The target is a lasso peptide biosynthesis B2 protein from Halomonadaceae, or possibly one domain of it. The site is a face of β-strands, bordered by a short helix and a loop, and the starting design, an 89-residue minibinder, laid two helices across it. All structures and binding outcomes here were computed, and none was measured experimentally.

Target sequence: MELTMLKTLRRFVRLPWHRKALLLESSLWLALAWVLVRGLPFRFWSRWLGHQAAGEVELDAVDRDSRALEICWSIRALNSRMGEPFTCLMLAMAAQWMMHRRRISSCLVLGTLTEQDAQRRPTFKAHAWVRDAGGVILGHQDEPYVALSSFVRCYPVRERAA

Starting binder: NEDEEDFAFSDYVLEFFELFIDVMNPLGGFFFRLSKSDKPSDEDEDRALRYVRYLRSIVEEFREADESGDPDALEEIVRKLREFLKEVQ

Modelled complex:
């Protein structure tokens, strides 16, 4: 009787423990990103994003780490379940920091898009996305955003004990 | 000297993004309100077009200055953007 109820409760809460831990961690990093973006000038916290480079920087595909996929999943899942309160910049910042903690190479990119349609009102949009060794991993957009700057964190390949 | 110019260039890049983010806050509000309006005024549509054209030009100037590595060009762009921020606030 008790075992059946425990199994029912465990089926309801079936996320692997590592994914529950990622959700908790991403919530903390997103909260920090929210405070910094809304409360402080970019210059103050930009040093925590990585090494600035012009345009969009491609990372070596050999460096792809499967944990980066789980990180980005946790950030998207949390943002979606909370009703999307976080901007693309905040999501990118959290992803970059979580990858940094795991020594995963990544780059946060800031870009813009101008739309001028004779039938539609002109708009100017800004977007932030993250690249890892495999390309864009967070913040993919179908629209042709133009990269202005990247904030890069690269970790050299270290020899592993055999 | 080259070390001071490299520091000044990097500092202007950071200031550019600081100002750019600050500008996008009030402009985001303006564009959002405009998108929700059923019948925006001719003045608001004209302002929207001017803002888009101006920001497009600023982005292109930034890309050219960043590519060239010219700190004087970046300084001028930062000055323009700082003045624009005062206008849109």
């Amino acid at each position: 009787m008790e075992l059946t109820m425990l199994k029912t409760l465990r089926r309801f809460v079936r996320l692997p423990w590592h994914r529950k831990a990622l959700l908790l961690e991403s919530s903390l990093w997103l909260a920090l990103a929210w405070v910094l973006v809304r409360g402080l000038p970019f210059r103050f916290w930009s040093r925590w994003l990585g090494h600035q480079a012009a345009g969009e920087v491609e990372l070596d595909a050999v460096d792809r780490d499967s944990r980066a996929l789980e990180i980005c999943w946790s950030i998207r899942a949390l943002n979606s379940r909370m009703g999307e309160p976080f901007t693309c910049l905040m999501l990118a910042m959290a992803a970059q920091w979580m990858m940094h903690r795991r020594r995963i190479s990544s780059c946060l990119v800031l870009g813009t898009l101008t739309e001028q349609d004779a039938q539609r009102r002109p708009t100017f949009k800004a977007h932030a996305w993250v690249r890892d060794a495999g390309g864009v991993i967070l913040g993919h957009q179908d629209e042709p955003y133009v990269a202005l700057s990247s904030f890069v964190r690269c970790y050299p390949v270290r020899e592993r004990a055999a | 000297n080259e070390d001071e110019e490299d520091f000044a260039f990097s500092d202007y890049v950071l200031e550019f993004f600081e100002l750019f983010i600050d500008v996008m806050n009030p402009l985001g509000g303006f564009f959002f309100r405009l998108s929700k309006s059923d019948k925006p005024s001719d003045e608001d549509e004209d302002r929207a077009l001017r803002y888009v054209r101006y920001l497009r030009s600023i982005v292109e100037e930034f890309r050219e200055a960043d590519e060239s590595g010219d700190p004087d060009a970046l300084e001028e762009i930062v000055r323009k953007l700082r003045e624009f921020l005062k206008e849109v606030q």

Binder helix 1 met target F42 and R43 and continued across the strands to F124. The following loop lay beside target R121, and helix 2 ran back from target P122 past L148 to A54. Each variant was made from the best design so far, the parent, and compared with it.

## Variant 1: F20V+L49M

The way I see it, F20V+L49M was a loss for predicted binding. Binder F20 had rested on target T112 and F124, whereas valine made no lasting contact. M49 kept the leucine's contact with target P122 and also reached Q116, while binder E15 settled against target R43. I suspect that losing the ring outweighed these additions, though the edits were not separated. Neither was kept.

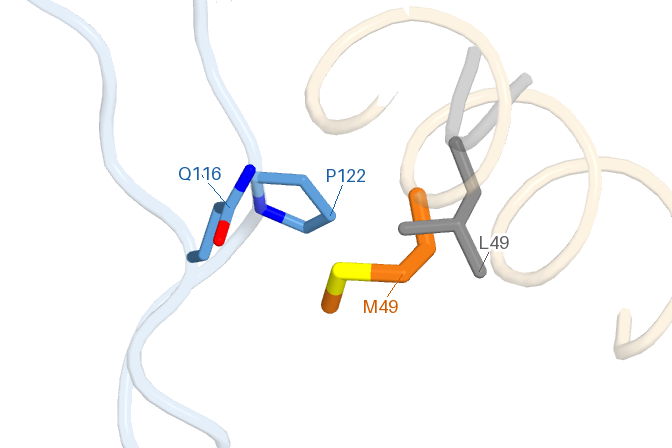
L49M beside target Q116 and P122, with the old side chain gray, the new one orange and target residues blue. Each close-up shows one of several predicted models, with close polar atoms joined by dashes; the discussion ignores those that don't recur across predictions.

## Variant 2: S35E

With S35E, the binder was predicted to bind more tightly. At the end of helix 1, serine had only grazed target R121, and the glutamate variant formed a backbone hydrogen bond to it. An acid plausibly suits this basic corner, which also holds target K125. S35E was carried forward.

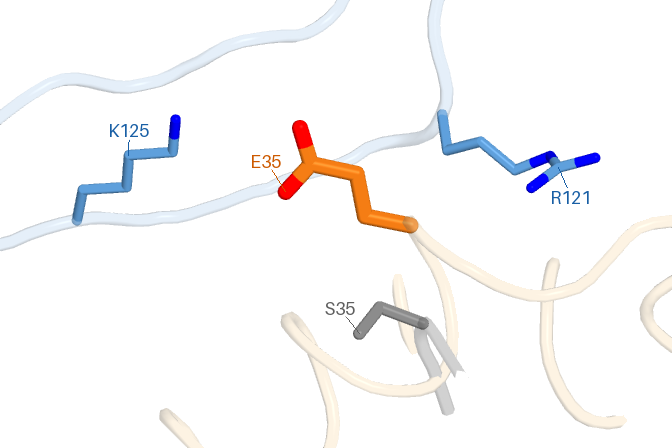
S35E with target R121 and K125.

## Variant 3: M24I+R63K

M24I+R63K appeared in the model to loosen binding. Binder position 24, in helix 1, traded target F124 for A126, while K63 in helix 2 stayed on target L148 as arginine had. Binder F20 gained L148, but binder R56 left target T114 and binder V59 left F124. Poorer coverage of F124 may explain the loss, though either edit could have been responsible. The parent stood.

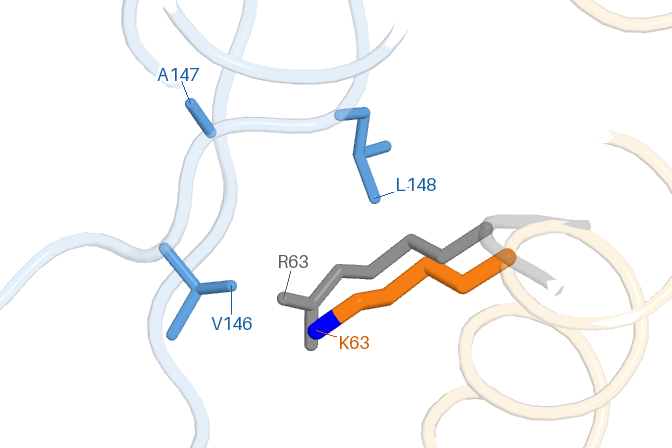
R63K with target V146, A147 and L148.

## Variant 4: F62W

Taken alone, F62W was predicted to bind about as tightly as the parent. Both rings lay against target L148 from helix 2. Around them, binder F20 gained L148, binder R63 exchanged L148 for a hydrogen bond to the target A147 backbone, and binder D11 lost its salt bridge to target R43. The larger ring seemed to fit without net benefit and was not kept.

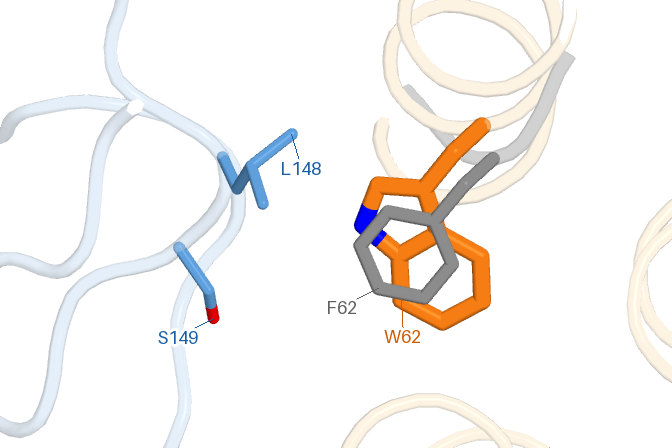
F62W with target L148 and S149.

## Variant 5: R63K+E67D

Predicted affinity fell after R63K+E67D. Binder K63 touched target V146 as well as L148, and position 67 only brushed target A54 with either acid. These contacts did not explain the decline. R63K had now appeared in two weaker variants, which cast suspicion on it, but never on its own. Both edits were dropped.

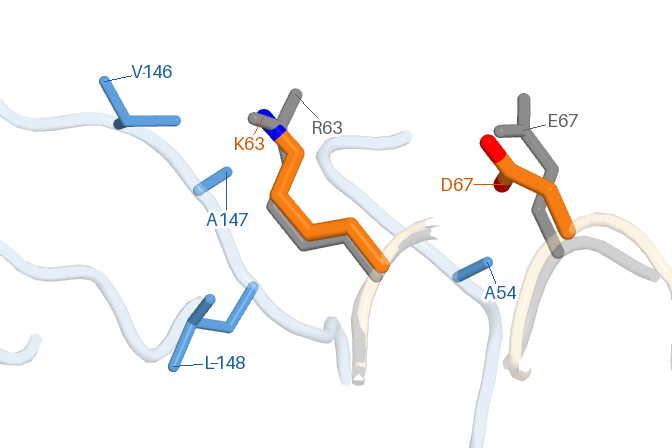
R63K+E67D with target A54, V146, A147 and L148.

## Variant 6: R56K

The computed outcome of R56K was an improvement. In the middle of helix 2, lysine did what arginine had done, leaning on target T114 and hydrogen-bonding to target Q116. The slimmer side chain may have fitted more easily, but the contacts offered no clear reason. R56K joined S35E in the parent.

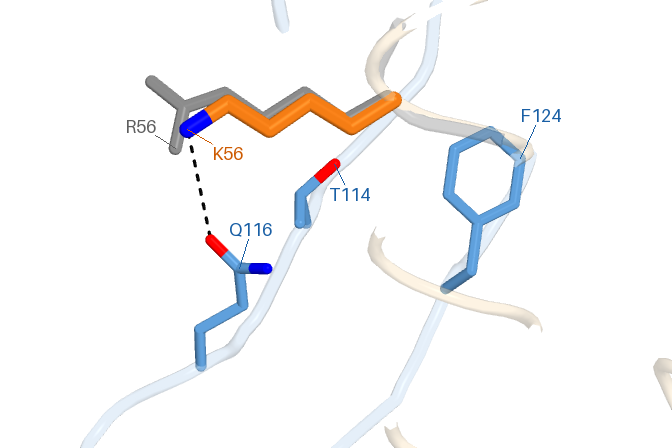
R56K with target T114, Q116 and F124.

## Variant 7: D66Y

As I read the prediction, D66Y was a large loss for binding. Near the end of helix 2, aspartate had hydrogen-bonded to target Q52 and touched A54. Tyrosine gave up Q52, bonded to the target A53 backbone and spread over A53, A54 and S149, while binder K56 lost its bond to target Q116. The ring was probably too bulky for this polar spot, and the edit was discarded.

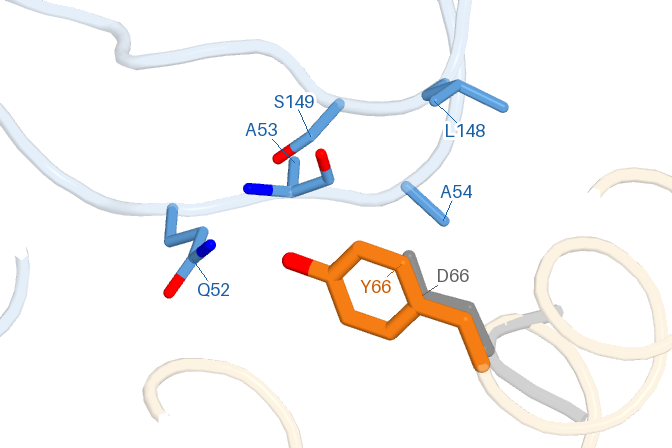
D66Y with target Q52, A53, A54, L148 and S149.

## Variant 8: E15T+D66N

When E15T+D66N was introduced, predicted binding improved. In helix 1, T15 hydrogen-bonded to target R43, which glutamate had scarcely reached. N66 retained the aspartate's contacts with target Q52 and A54 and added hydrogen bonds to target S149 and the L148 backbone. Asparagine is about the size of aspartate but can donate as well as accept, which likely suited this strand edge. The pair alone could not apportion credit, and both were carried forward.

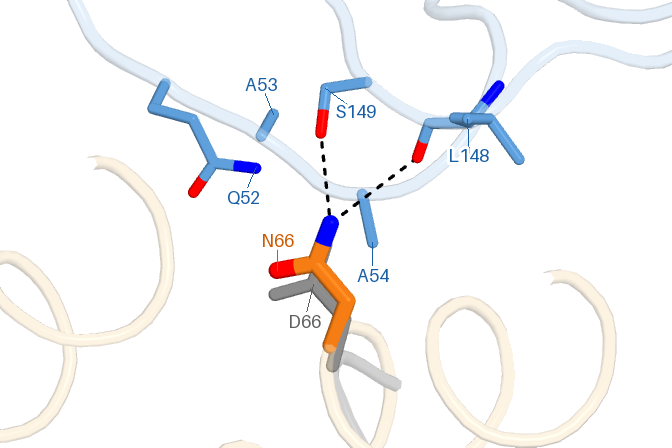
D66N with target Q52, A53, A54, L148 and S149.

## Variant 9: T15E+M24W

With T15E+M24W, the modelled binder appeared to hold the target less tightly. Restoring glutamate at binder position 15 removed the hydrogen bond to target R43. W24 kept the methionine's contact with target F124 and extended to K125. Either the lost bond or the indole's bulk could have been the cost, and the parent was retained.

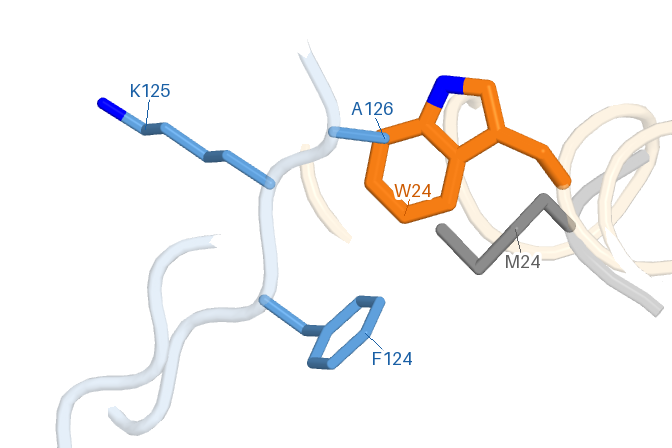
M24W with target F124, K125 and A126.

## Variant 10: L34M

On its own, L34M was expected to bind much like the parent. This position, late in helix 1, made a backbone hydrogen bond to target R121 with either residue. Such a bond depends little on the side chain, which probably made the swap easy to tolerate. Leucine stayed.

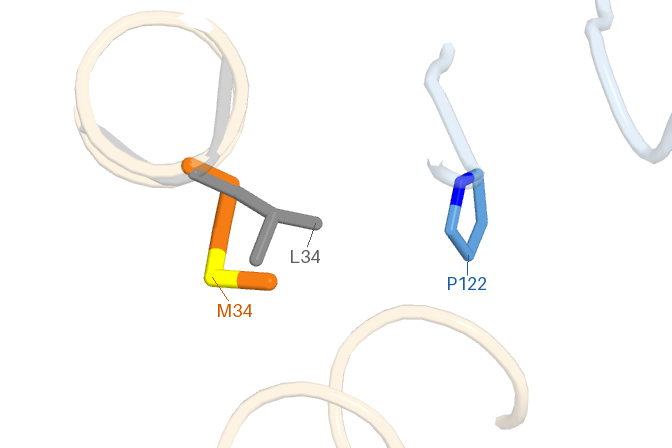
L34M beside target P122.

## Variant 11: L55V

Predicted affinity dropped sharply after L55V. Valine still touched target F124 from helix 2, as leucine had, but binder V59 lost F124 and binder D38 lost its backbone hydrogen bond to target R121. Valine is shorter, β-branched and less comfortable in a helix, so I infer that it unsettled the packing around F124. It was not kept.

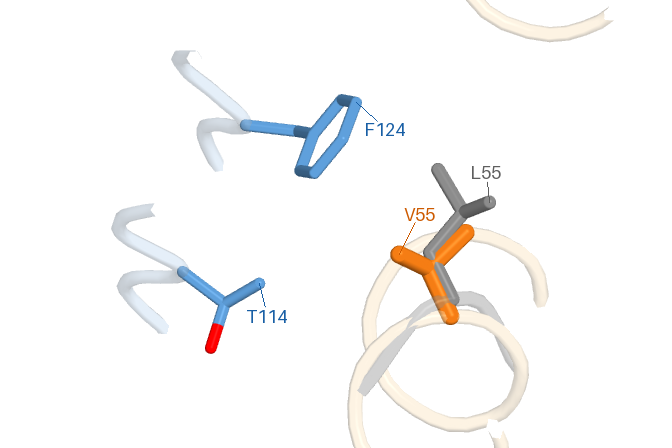
L55V with target T114 and F124.

## Variant 12: V52Y+L55M

The modelled outcome of V52Y+L55M was essentially no change. Binder Y52 kept the valine's contacts with target Q116, P122 and T123, added T114 and E115, and hydrogen-bonded to the T114 and Q116 backbones. M55 remained on target F124, perhaps having the reach that valine lacked. Binder L34 gained contact with target R121, while binder D38 again lost its bond there. The broader footprint brought no net benefit, and the parent stood.

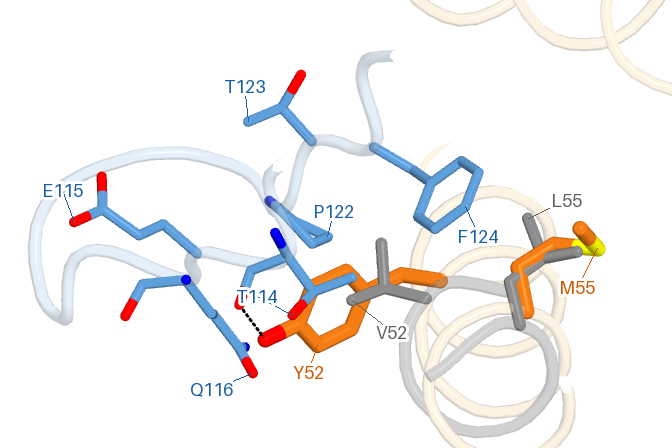
V52Y+L55M with target T114, E115, Q116, P122, T123 and F124.

## Variant 13: D11E+E45V

To my eye, D11E+E45V was a non-event for predicted binding. Early in helix 1, E11 preserved the aspartate's salt bridge to target R43. In helix 2, V45 settled against target P122, where glutamate had only skimmed R121 and P122. Either acid seemed to serve at 11, and the new hydrophobic contact made no evident difference. Neither edit was adopted.

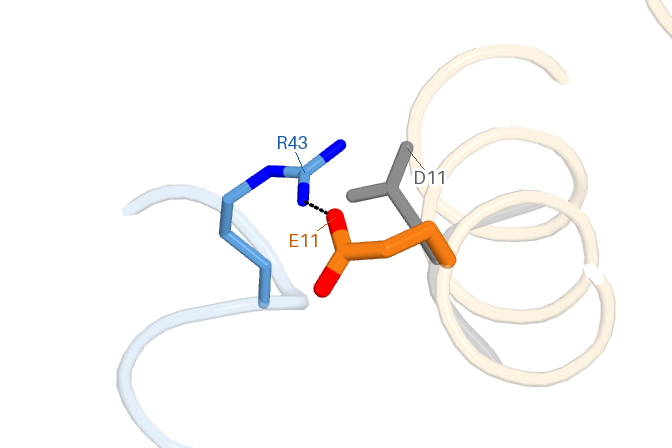
D11E with target R43.

## Variant 14: F20Y+S37R

Introducing F20Y+S37R weakened predicted binding greatly. Binder Y20 stayed on target T112 and F124 but lost A126. In the binder's loop, R37 made no stable contact, whereas serine had formed a backbone hydrogen bond to target R121. Binder F31 and V52 also left target T123, and binder V59 left F124. A hydroxyl in a hydrophobic cluster and an arginine beside R121 were both plausible culprits. Both edits were dropped.

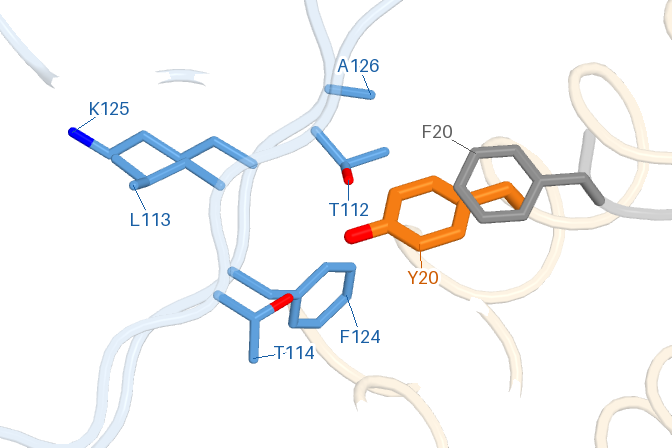
F20Y with target T112, L113, T114, F124, K125 and A126.

## Variant 15: E18M+F31S

With E18M+F31S, the binder was predicted to bind far less tightly. Binder E18 had lain against target P41, F42 and R43, with a salt bridge and a backbone hydrogen bond to R43. Methionine kept only F42. Further along helix 1, S31 exchanged the ring's contacts with target T123 and F124 for contact and a backbone hydrogen bond with P122.

The binder also moved on the target. Its F7, D11 and V13 found target R47, R43 and S149 respectively, but the D11 salt bridge and the L14 and T15 contacts with R43 disappeared. Two anchors had probably been removed at once, and the parent stood.

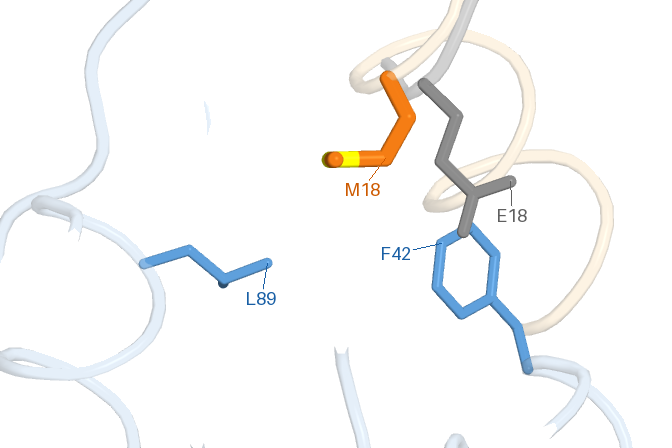
E18M with target F42 and L89, the old binder overlaid on the new pose.

## Variant 16: T15E

Taken alone, T15E was predicted to bind about as well as the parent. The threonine's hydrogen bond to target R43 went, and binder E18 lost target F42 and its bond to the R43 backbone, at no clear cost. This pointed to D66N as the main source of the gain in variant 8, and to M24W as the source of the loss in variant 9. Threonine stayed.

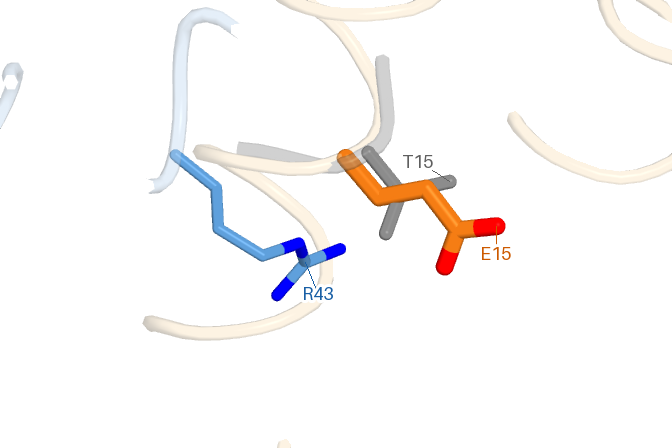
T15E with target R43.

## Variant 17: E18R

Predicted affinity was greatly reduced after E18R. Binder R18 kept target F42 and hydrogen-bonded to the target V37 backbone, but lost P41 and all of the glutamate's hold on R43. Binder F16 gained target L148, while binder D11 lost its salt bridge and L14 and T15 their contacts with R43. The same losses had accompanied E18M, suggesting that the acid organized this whole cluster, with charge repulsion perhaps adding to the cost here. The edit was not kept.

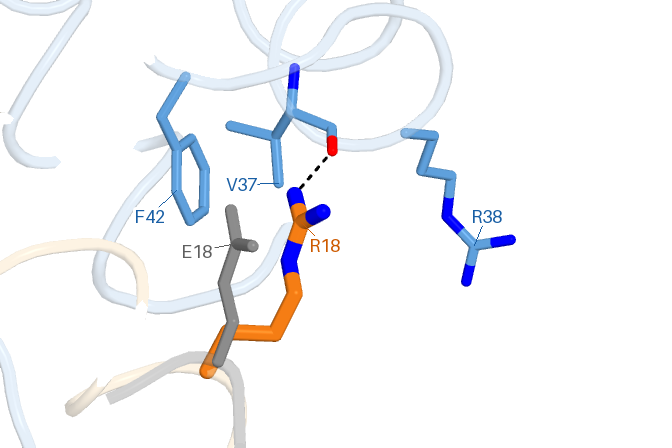
E18R with target V37, R38 and F42, the old binder overlaid on the new pose.

## The final design

The best design was variant 8, carrying E15T+S35E+R56K+D66N. It was predicted to bind far better than the start, with a confidently modelled interface in which binder E35 formed a salt bridge to target K125.

Final binder: NEDEEDFAFSDYVLTFFELFIDVMNPLGGFFFRLEKSDKPSDEDEDRALRYVRYLKSIVEEFREANESGDPDALEEIVRKLREFLKEVQ

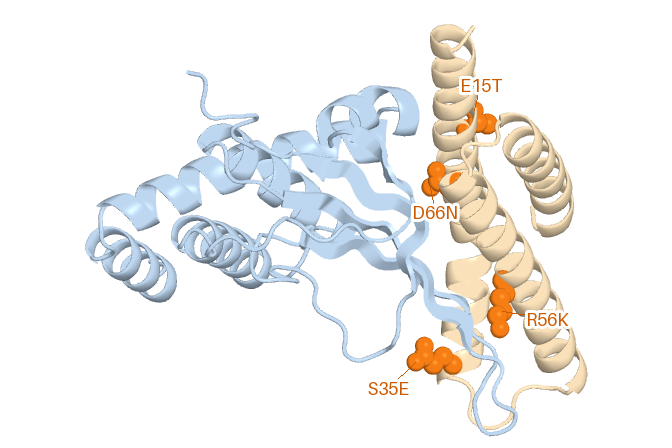
The final complex, with the target pale blue, the binder pale orange and side chains that differ from the start as orange spheres.

The predictions favor a hydrophobic center, with binder F20, M24, F31, L55 and V59 around target F124. Leucine at 55, or possibly methionine, suited it, while valine there and tryptophan at 24 did not, and every variant replacing F20 or F31 fared worse, albeit alongside another edit. Binder F17, untested, covered target F42, L110 and L148, and either F62 or W62 served against L148.

Around that center, the predictions favor acids facing the target's basic residues: above all E18 at target R43, supported by an acid at 11, and E35 near target R121 and K125. They prefer lysine to arginine at 56, and a compact amide at 66 for hydrogen bonds to target Q52, S149 and the L148 backbone. Binder positions 11, 15 and 34 tolerated the swaps tried. The things to avoid are a positive charge at 18, a bulky ring at 66 and, less certainly, arginine at 37 or lysine at 63.